The target is ribonuclease H.

Target sequence: MSSACVQRGTTRGACRRAHRAVCELRPDPGAVTATVIAYTDGACSGNPGAGAWAYRLEWPDGTVDEAVGGDVQTTNNREELKAVREALRAVRARVGVDSSWRIVVRTDSMGVINWLTGAWKRKKNLDLYPEIDALVDPRVRFEYVRGHSGEPGNERVDLLAVEETQRMVGARTASGGEP

Starting nanobody, numbered sequentially along its chain: QVQLQESGGGLVMTGGSLRLSCAVSGRTSSVKATAWFRQAPGKEREFVSGMVLKVNFVYSADSVKDRFTISRDKTKNTVYLQMNSLKPEDTAVYYCAALEKFDMKYFEKESAYDYWGQGTQVTVSS

Computed backbone of the complex, before any changes:
């Protein structure tokens, strides 16, 4: 059980170190940037059908954060967009608006690229775009990666999305379609 | 009505670095994306790296994606290609290109590009 650092009455040097060293050590040199890589993917069984989104964040300190979320009735394109939204939410939660960060979002979805750049008119999933547009600030850069091309981060999020989609299919069938 | 002028080419040793610049002038508001292509002697011109301006989107060919970085200085209307860890096979004439209608499906195709620079030579020696 991972109760290594209890927030109440912290006595470990790690908690002390975070409290003091970070606050007082040095001014930000201004020239140093840090980059987080966000891999995103969505999957759907049938289209529409059960599906899921996934992301993998690779932080400069070597930390990796992964997340998934399932939907019992969705589309592949919707999950691709949700993956981007959720990845950017998670990055924002950690780095706020700190302009010294760079955020790279990698997707294998031509649709995500074309809808976010304006190459294609947005006709569906209109509820998602206001927040995505607000999260896409000057620190964010999108990169396209070919699906199933051997890119490990992309292959990992594909697996996560497919596995969660399979769980959603199973849950839908077992409960008689009521999530 | 859009003009592109490349600069920064030259001779560099294997493993070295070089930064290419592409100055974009004229009706710059019509440009949706820019890219670098290259043509080695005896080869067809191939896509290297490109970017879209509205949403900071970048895409690079597999052969260079870990070594080359495209970027832009919006205040100067200039696009850059930072080339690191250069290899002899990177020897080519590098062309800057721009397009007015972006679609990811056609982004790597030279026929999608409306405007072209004259090219700048990059030579990587051993």
């Amino acid at each position: 059980m991972s109760s290594a650092c209890v927030q109440r009455g912290t006595t470990r040097g790690a908690c002390r170190r975070a409290h003091r060293a970070v606050c007082e050590l040095r001014p930000d040199p201004g020239a140093v940037t840090a980059t987080v890589i966000a891999y995103t993917d969505g999957a759907c069984s049938g289209n529409p059908g059960a599906g899921a989104w996934a992301y993998r964040l690779e932080w400069p300190d070597g930390t990796v954060d992964e997340a998934v979320g399932g939907d019992v009735q969705t589309t592949n394109n919707r999950e691709e967009l949700k993956a981007v939204r959720e990845a950017l939410r998670a990055v924002r939660a950690r780095v706020g608006v700190d302009s010294s960060w760079r955020i790279v979002v990698r997707t294998d979805s031509m649709g995500v690229i074309n809808w976010l750049t304006g190459a294609w008119k947005r006709k569906k999933n209109l509820d998602l775009y206001p927040e995505i547009d607000a999260l896409v600030d000057p620190r964010v850069r999108f990169e396209y990666v070919r699906g199933h091309s051997g890119e490990p981060g992309n292959e990992r999020v594909d697996l996560l999305a497919v596995e969660e989609t399979q769980r959603m299919v199973g849950a839908r069938t077992a409960s008689g379609g009521e999530p | 009505q859009v003009q592109l002028q490349e600069s920064g080419g030259g001779l560099v040793m294997t493993g070295g670095s070089l930064r290419l610049s592409c100055a974009v002038s004229g009706r710059t508001s019509s440009v949706k994306a820019t890219a670098w292509f290259r043509q080695a002697p005896g080869k067809e011109r191939e896509f290297v790296s490109g970017m879209v301006l509205k949403v900071n989107f970048v895409y690079s060919a597999d052969s260079v994606k870990d070594r080359f970085t495209i970027s832009r200085d919006k205040t100067k209307n200039t696009v850059y290609l930072q080339m690191n860890s250069l290899k002899p096979e990177d020897t080519a004439v590098y062309y800057c290109a721009a397009l007015e209608k972006f679609d990811m499906k056609y982004f790597e195709k030279e026929s999608a590009y409306d405007y072209w620079g004259q090219g700048t030579q990059v030579t990587v020696s051993s």

All structures and binding outcomes here are computed predictions, not experimental measurements.

The first design is p.Phe57Gly/p.Phe102Gln. In the starting nanobody, Phe57 in CDR2 rests against target Ile113, Phe142, Glu143 and Tyr144, while Phe102 in CDR3 meets target Ile113, Thr117 and Ala119. Is this variant worse at binding than the start?

Prediction: Yes, far worse, so the start remains the incumbent, the best design so far. No reliable binding arrangement emerges. Removing both rings probably strips nonpolar cover from target Ile113, though their effects cannot be separated.

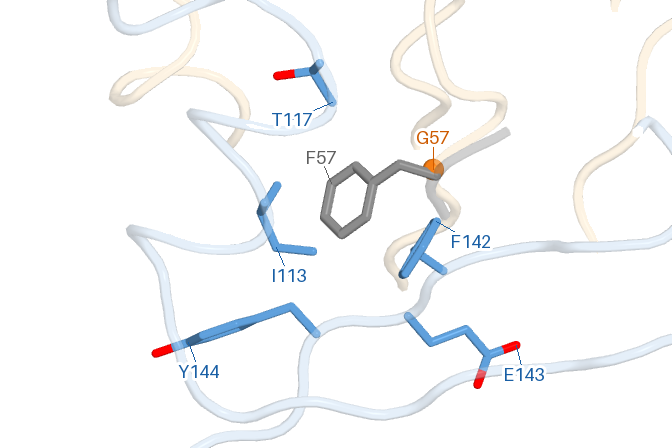
The p.Phe57Gly change is overlaid on the earlier pose, with the old residue gray, the new one orange, and target residues including Ile113, Phe142 and Tyr144 blue. These views use one predicted model apiece and draw its polar contacts as dashes; only those that persist from model to model count as bonds in the text.

Binder Val52 in CDR2 touches target Thr117. In CDR3, Asp103 hydrogen-bonds to target Asn114 and Trp120, and Glu108 forms a salt bridge with target Arg146. Does p.Val52Glu/p.Asp103Trp/p.Glu108Ser bring about stronger binding than the incumbent's?

Prediction: No, binding weakens, and the binder's placement becomes uncertain. Lost polar pairings or a new charge at a packing position could each be responsible.

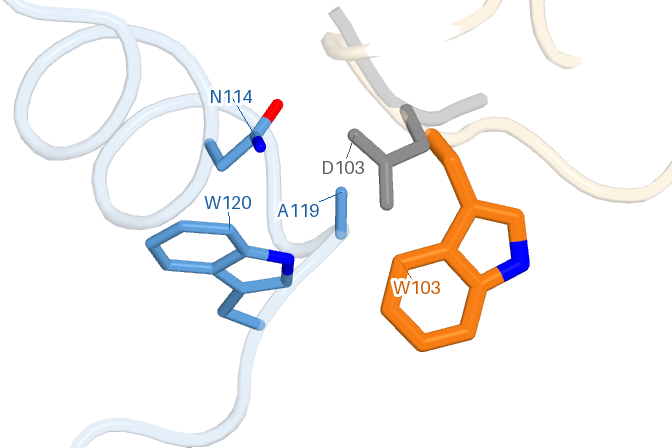
The p.Asp103Trp change is overlaid on the earlier pose beside target Asn114, Ala119 and Trp120.

Binder Val58 in CDR2 lies against target Arg141 and shares a backbone hydrogen bond with target Phe142. Binder Phe102 covers target Ile113, Thr117 and Ala119. Would you expect p.Val58Thr/p.Phe102Leu to help the binder engage?

Prediction: No, it should greatly hinder engagement. No dependable complex is found. Threonine adds polarity and leucine lacks a broad aromatic face, and either might spoil the packing.

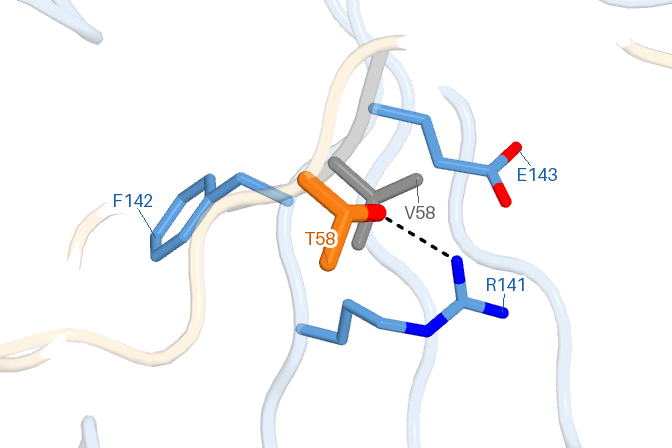
The p.Val58Thr change appears with target Arg141, Phe142 and Glu143.

Binder Asn56 in CDR2 also touches target Arg141 and pairs its backbone with target Phe142, while binder Phe102 sits on the target helix bearing Ile113 and Thr117. Is p.Asn56Arg/p.Phe102Tyr predicted to bind more strongly?

Prediction: No, it appears to bind far more weakly, with no convincing placement. The new arginine may repel target Arg141, or the tyrosine hydroxyl may fit poorly against the helix.

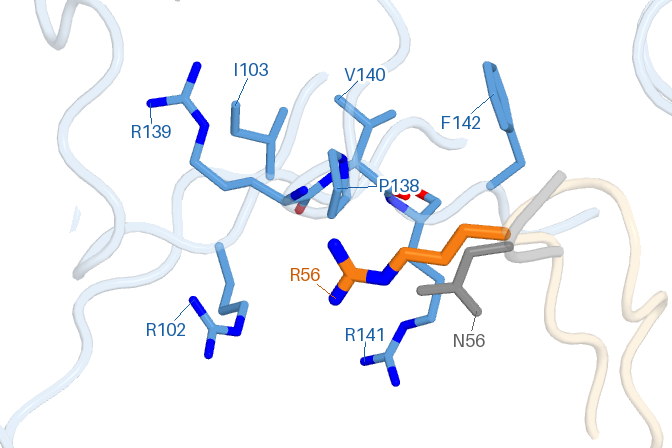
The p.Asn56Arg change is overlaid on the earlier pose near target Val140, Arg141 and Phe142.

Binder Tyr59 in CDR2 leans on target Tyr144. Does p.Tyr59His improve complementarity at the interface?

Prediction: Yes, binding improves, and this design becomes the incumbent. His59 keeps the contact with target Tyr144. Its smaller ring may fit more comfortably, but the contacts alone do not explain the gain.

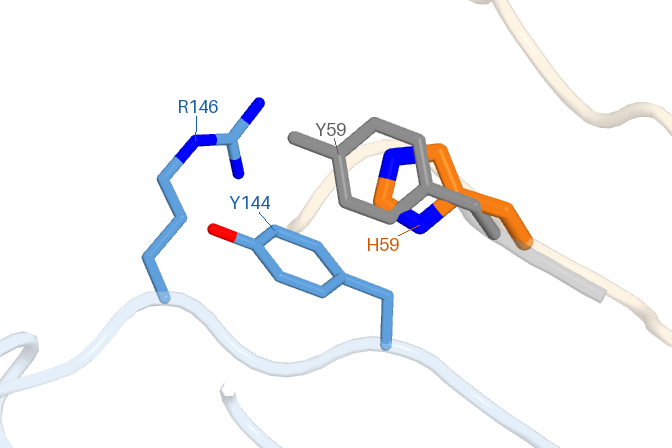
The p.Tyr59His change appears with target Tyr144 and Arg146.

Binder Phe57 contacts target Ile113, Phe142, Glu143 and Tyr144. In CDR3, Leu99 has no lasting target contact and Lys105 only grazes target Met110. Is p.Phe57Leu/p.Leu99Ile/p.Lys105Arg worse at binding than the incumbent?

Prediction: No, it is better, and all three changes carry forward. Leu57 retains target Ile113 and Phe142, while Arg105 lies against target Met110 and Trp120. Binder Lys54 now meets target Thr117, binder Val55 trades that residue for target Leu116 and Val136, and binder Phe102 loses target Ala119. A smaller hydrophobic residue may let CDR2 resettle, and arginine offers a flat surface for packing, but no single change can take the credit.

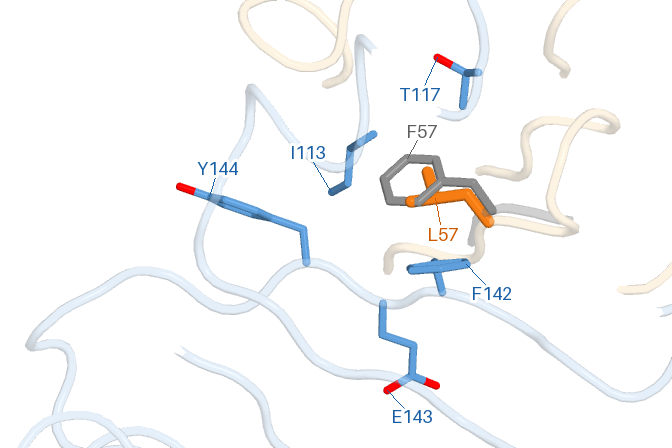
The p.Phe57Leu change appears with target Ile113, Phe142 and Tyr144.

Binder Asn56 now hydrogen-bonds to the backbone of target Val140 while touching target Arg141. Does p.Asn56Asp bring about stronger binding?

Prediction: No, binding weakens. Asp56 stays against target Arg141 and pairs its backbone with target Phe142, but the Val140 bond disappears. Binder Val58 gains a backbone bond to target Tyr144, and binder Val55 loses target Val136. Aspartate's side chain cannot donate a hydrogen bond as asparagine's can, which probably outweighs any attraction to the nearby arginine.

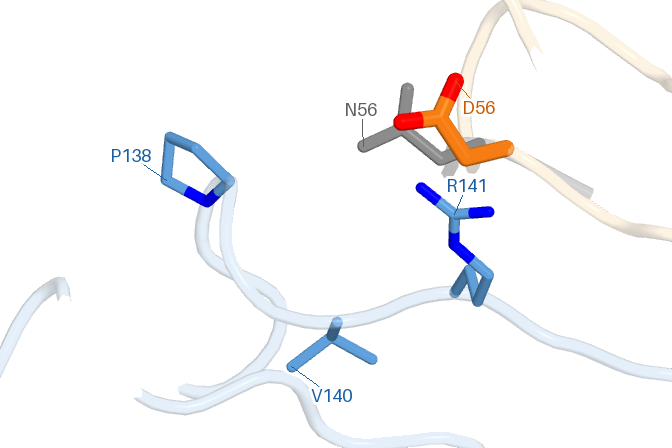
The p.Asn56Asp change appears with target Pro138, Val140 and Arg141.

Binder Thr34 in CDR1 makes no consistent contact with the target. Would you expect p.Thr34Val to help engagement?

Prediction: No, it should hinder engagement. Val34 also stays off the target, while binder Val55 exchanges target Val136 for Thr117. The effect looks indirect, perhaps because the threonine hydroxyl helps support the binding loops.

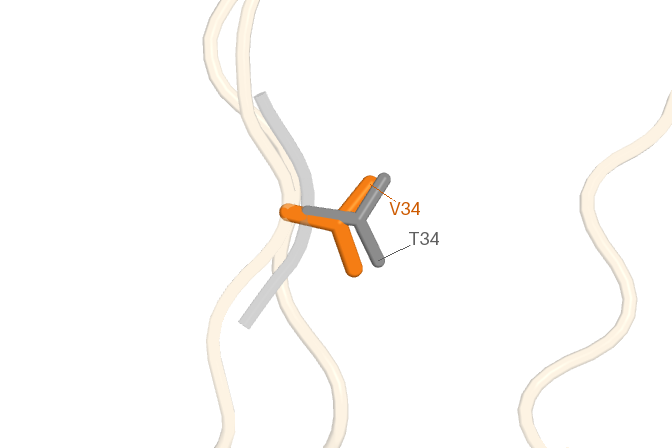
The p.Thr34Val change is shown, with no target residue close enough to draw.

Binder Val55 in CDR2 nestles among target Leu116, Val136 and Phe142. Is p.Val55Ile predicted to bind more strongly?

Prediction: Yes, it appears to bind more strongly and becomes the incumbent. Ile55 keeps those partners, reaches target Thr117 and adds a backbone hydrogen bond with target Phe142. The extra carbon probably fills this largely hydrophobic patch more completely.

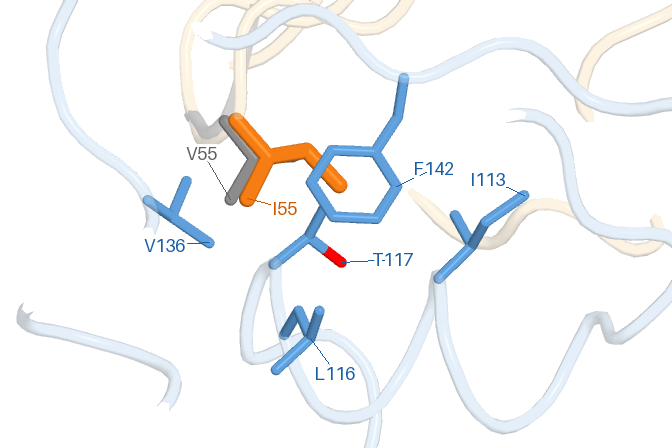
The p.Val55Ile change appears with target Leu116, Thr117, Val136 and Phe142.

Binder Asp103 hydrogen-bonds to target Asn114 and Trp120, and binder Arg105 rests on target Met110 and Trp120. Does p.Asp103Gln/p.Arg105Ile improve complementarity?

Prediction: No, binding worsens sharply, and the complex cannot be modelled with confidence. Glutamine may be too long to preserve aspartate's bonds, and isoleucine too short to match arginine's reach.

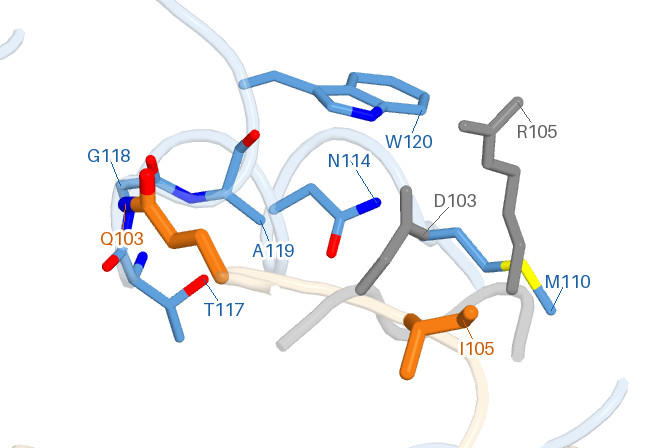
The p.Asp103Gln/p.Arg105Ile changes are overlaid on the earlier pose near target Met110, Asn114 and Trp120.

Binder Ile55 contacts target Leu116, Thr117, Val136 and Phe142, while binder His59 now only brushes target Tyr144 and Arg146. Is p.Ile55Tyr/p.His59Trp worse at binding than the incumbent?

Prediction: Yes, far worse. Tyr55 keeps the same neighbours, Trp59 presses on target Tyr144, and binder Val58 gains target Glu143. However, hydrogen bonds vanish between binder position 55 and target Phe142, and between binder Asn56 and target Val140. The bulkier rings may push CDR2 out of alignment with the target strand.

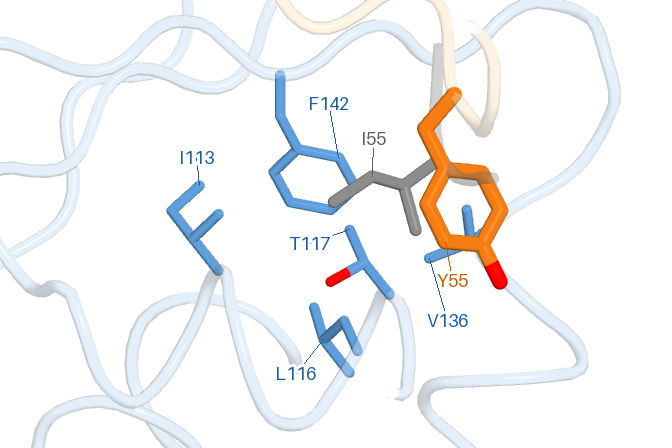
The p.Ile55Tyr change appears with target Leu116, Thr117, Val136 and Phe142.

Binder Leu57 touches target Ile113 and Phe142, and binder Phe102 touches target Ile113 and Thr117. Does p.Leu57His/p.Phe102Trp bring about stronger binding?

Prediction: No, binding weakens greatly, leaving no trustworthy pose. Histidine may be too polar for this hydrophobic surface, tryptophan may be too large, or both.

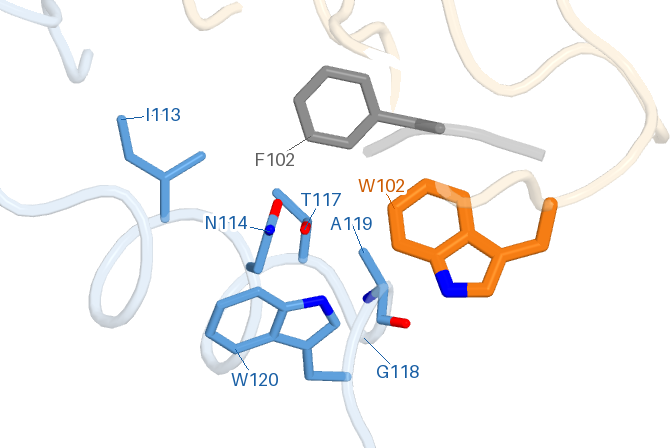
The p.Phe102Trp change is overlaid on the earlier pose near target Ile113, Thr117 and Trp120.

Binder Lys54 in CDR2 lies against target Thr117. Would you expect p.Lys54Thr to help engagement?

Prediction: No, it should hinder engagement severely. Thr54 scarcely reaches target Thr117, and binder Ile55 loses both its contact with target Val136 and its backbone bond to target Phe142. A short, branched side chain may distort the loop and unseat its neighbour.

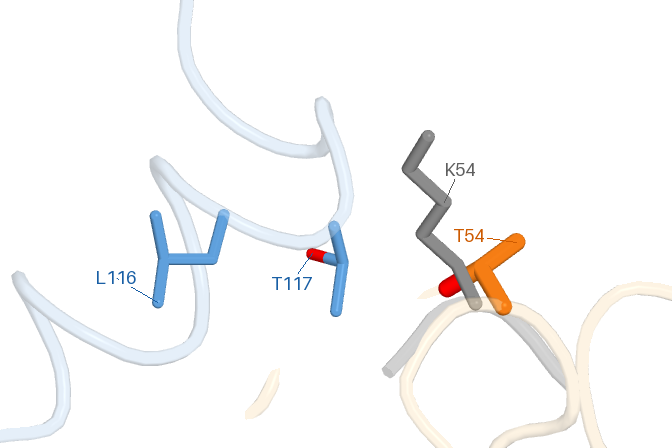
The p.Lys54Thr change appears with target Leu116 and Thr117.

Binder Ile55 fills the patch around target Leu116 and Val136 and bonds to the backbone of target Phe142, while binder His59 skims target Tyr144 and Arg146. Is p.Ile55Val/p.His59Tyr predicted to bind more strongly?

Prediction: No, it appears to bind far more weakly, and its placement is unresolved. Undoing two earlier gains plausibly accounts for the direction. The missing pose is unexplained, since the starting design carries both residues.

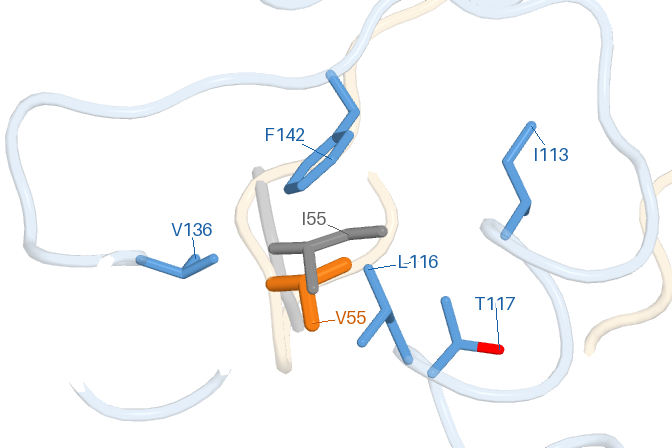
The p.Ile55Val change appears with target Leu116, Val136 and Phe142.

Neither binder Ala33 in CDR1 nor Leu53 in CDR2 keeps in contact with the target. Does p.Ala33Gly/p.Leu53Phe improve complementarity?

Prediction: Yes, binding improves, and both changes are kept. Neither new residue has a stable target partner, so direct contacts do not explain the gain. The pair may adjust how the loops pack within the nanobody.

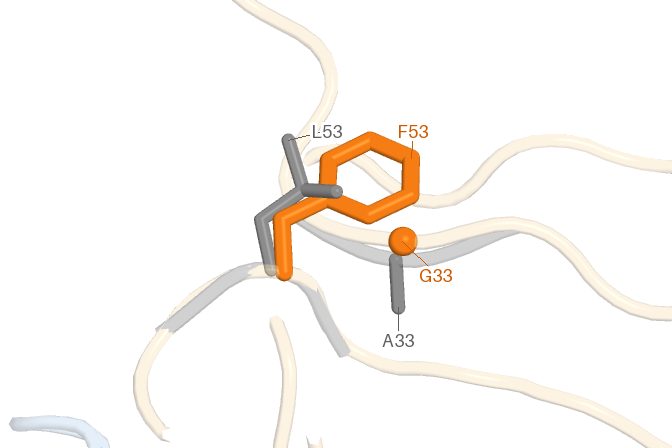
The p.Ala33Gly/p.Leu53Phe changes are shown, with no target residue close enough to draw.

The best design overall is p.Ala33Gly/p.Leu53Phe/p.Val55Ile/p.Phe57Leu/p.Tyr59His/p.Leu99Ile/p.Lys105Arg. It is predicted to bind far better than the start, with a confidently modelled interface.

Final sequence: QVQLQESGGGLVMTGGSLRLSCAVSGRTSSVKGTAWFRQAPGKEREFVSGMVFKINLVHSADSVKDRFTISRDKTKNTVYLQMNSLKPEDTAVYYCAAIEKFDMRYFEKESAYDYWGQGTQVTVSS

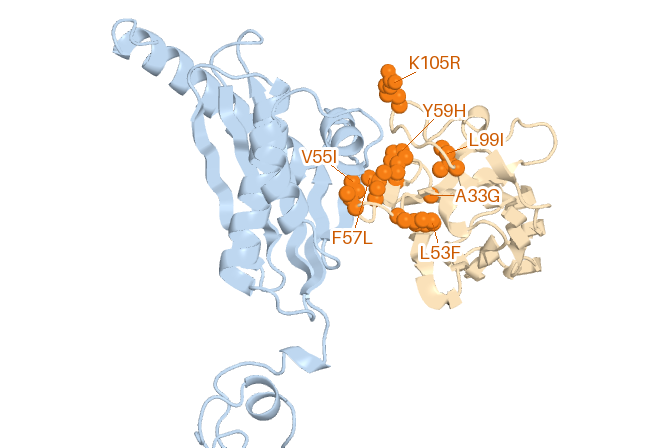
The final complex shows the target in pale blue and the binder in pale orange, with side chains that differ from the start as orange spheres.

The predictions favor a binder whose CDR2 hydrogen-bonds along the target strand around Val140 and Phe142. Binder Asn56 supplies a side-chain amide, Val58 adds backbone pairing, and medium-sized aliphatic residues, Ile55 and Leu57, cover the hydrophobic surface between strand and helix. They are flanked by a long Lys54 against target Thr117 and a compact His59 ring against target Tyr144, while framework Asp62 forms a salt bridge with target Arg146.

In CDR3, the favored design puts Phe102 on target Ile113 and Thr117, the Asp103 carboxylate by target Asn114 and Trp120, and Arg105 on target Trp120. Evidence for these preferences comes only from combined changes, though every design replacing Phe102 or Asp103 fares worse. Binder Met104, never varied, adds nonpolar contact with target Met110, Ile113 and Tyr144.

Within the binder, the predictions argue against aspartate at 56, threonine at 54, valine at 34, and larger rings at 55 and 59 together. They favor added bulk at the interface only where it leaves the hydrogen bonds to the target strand intact.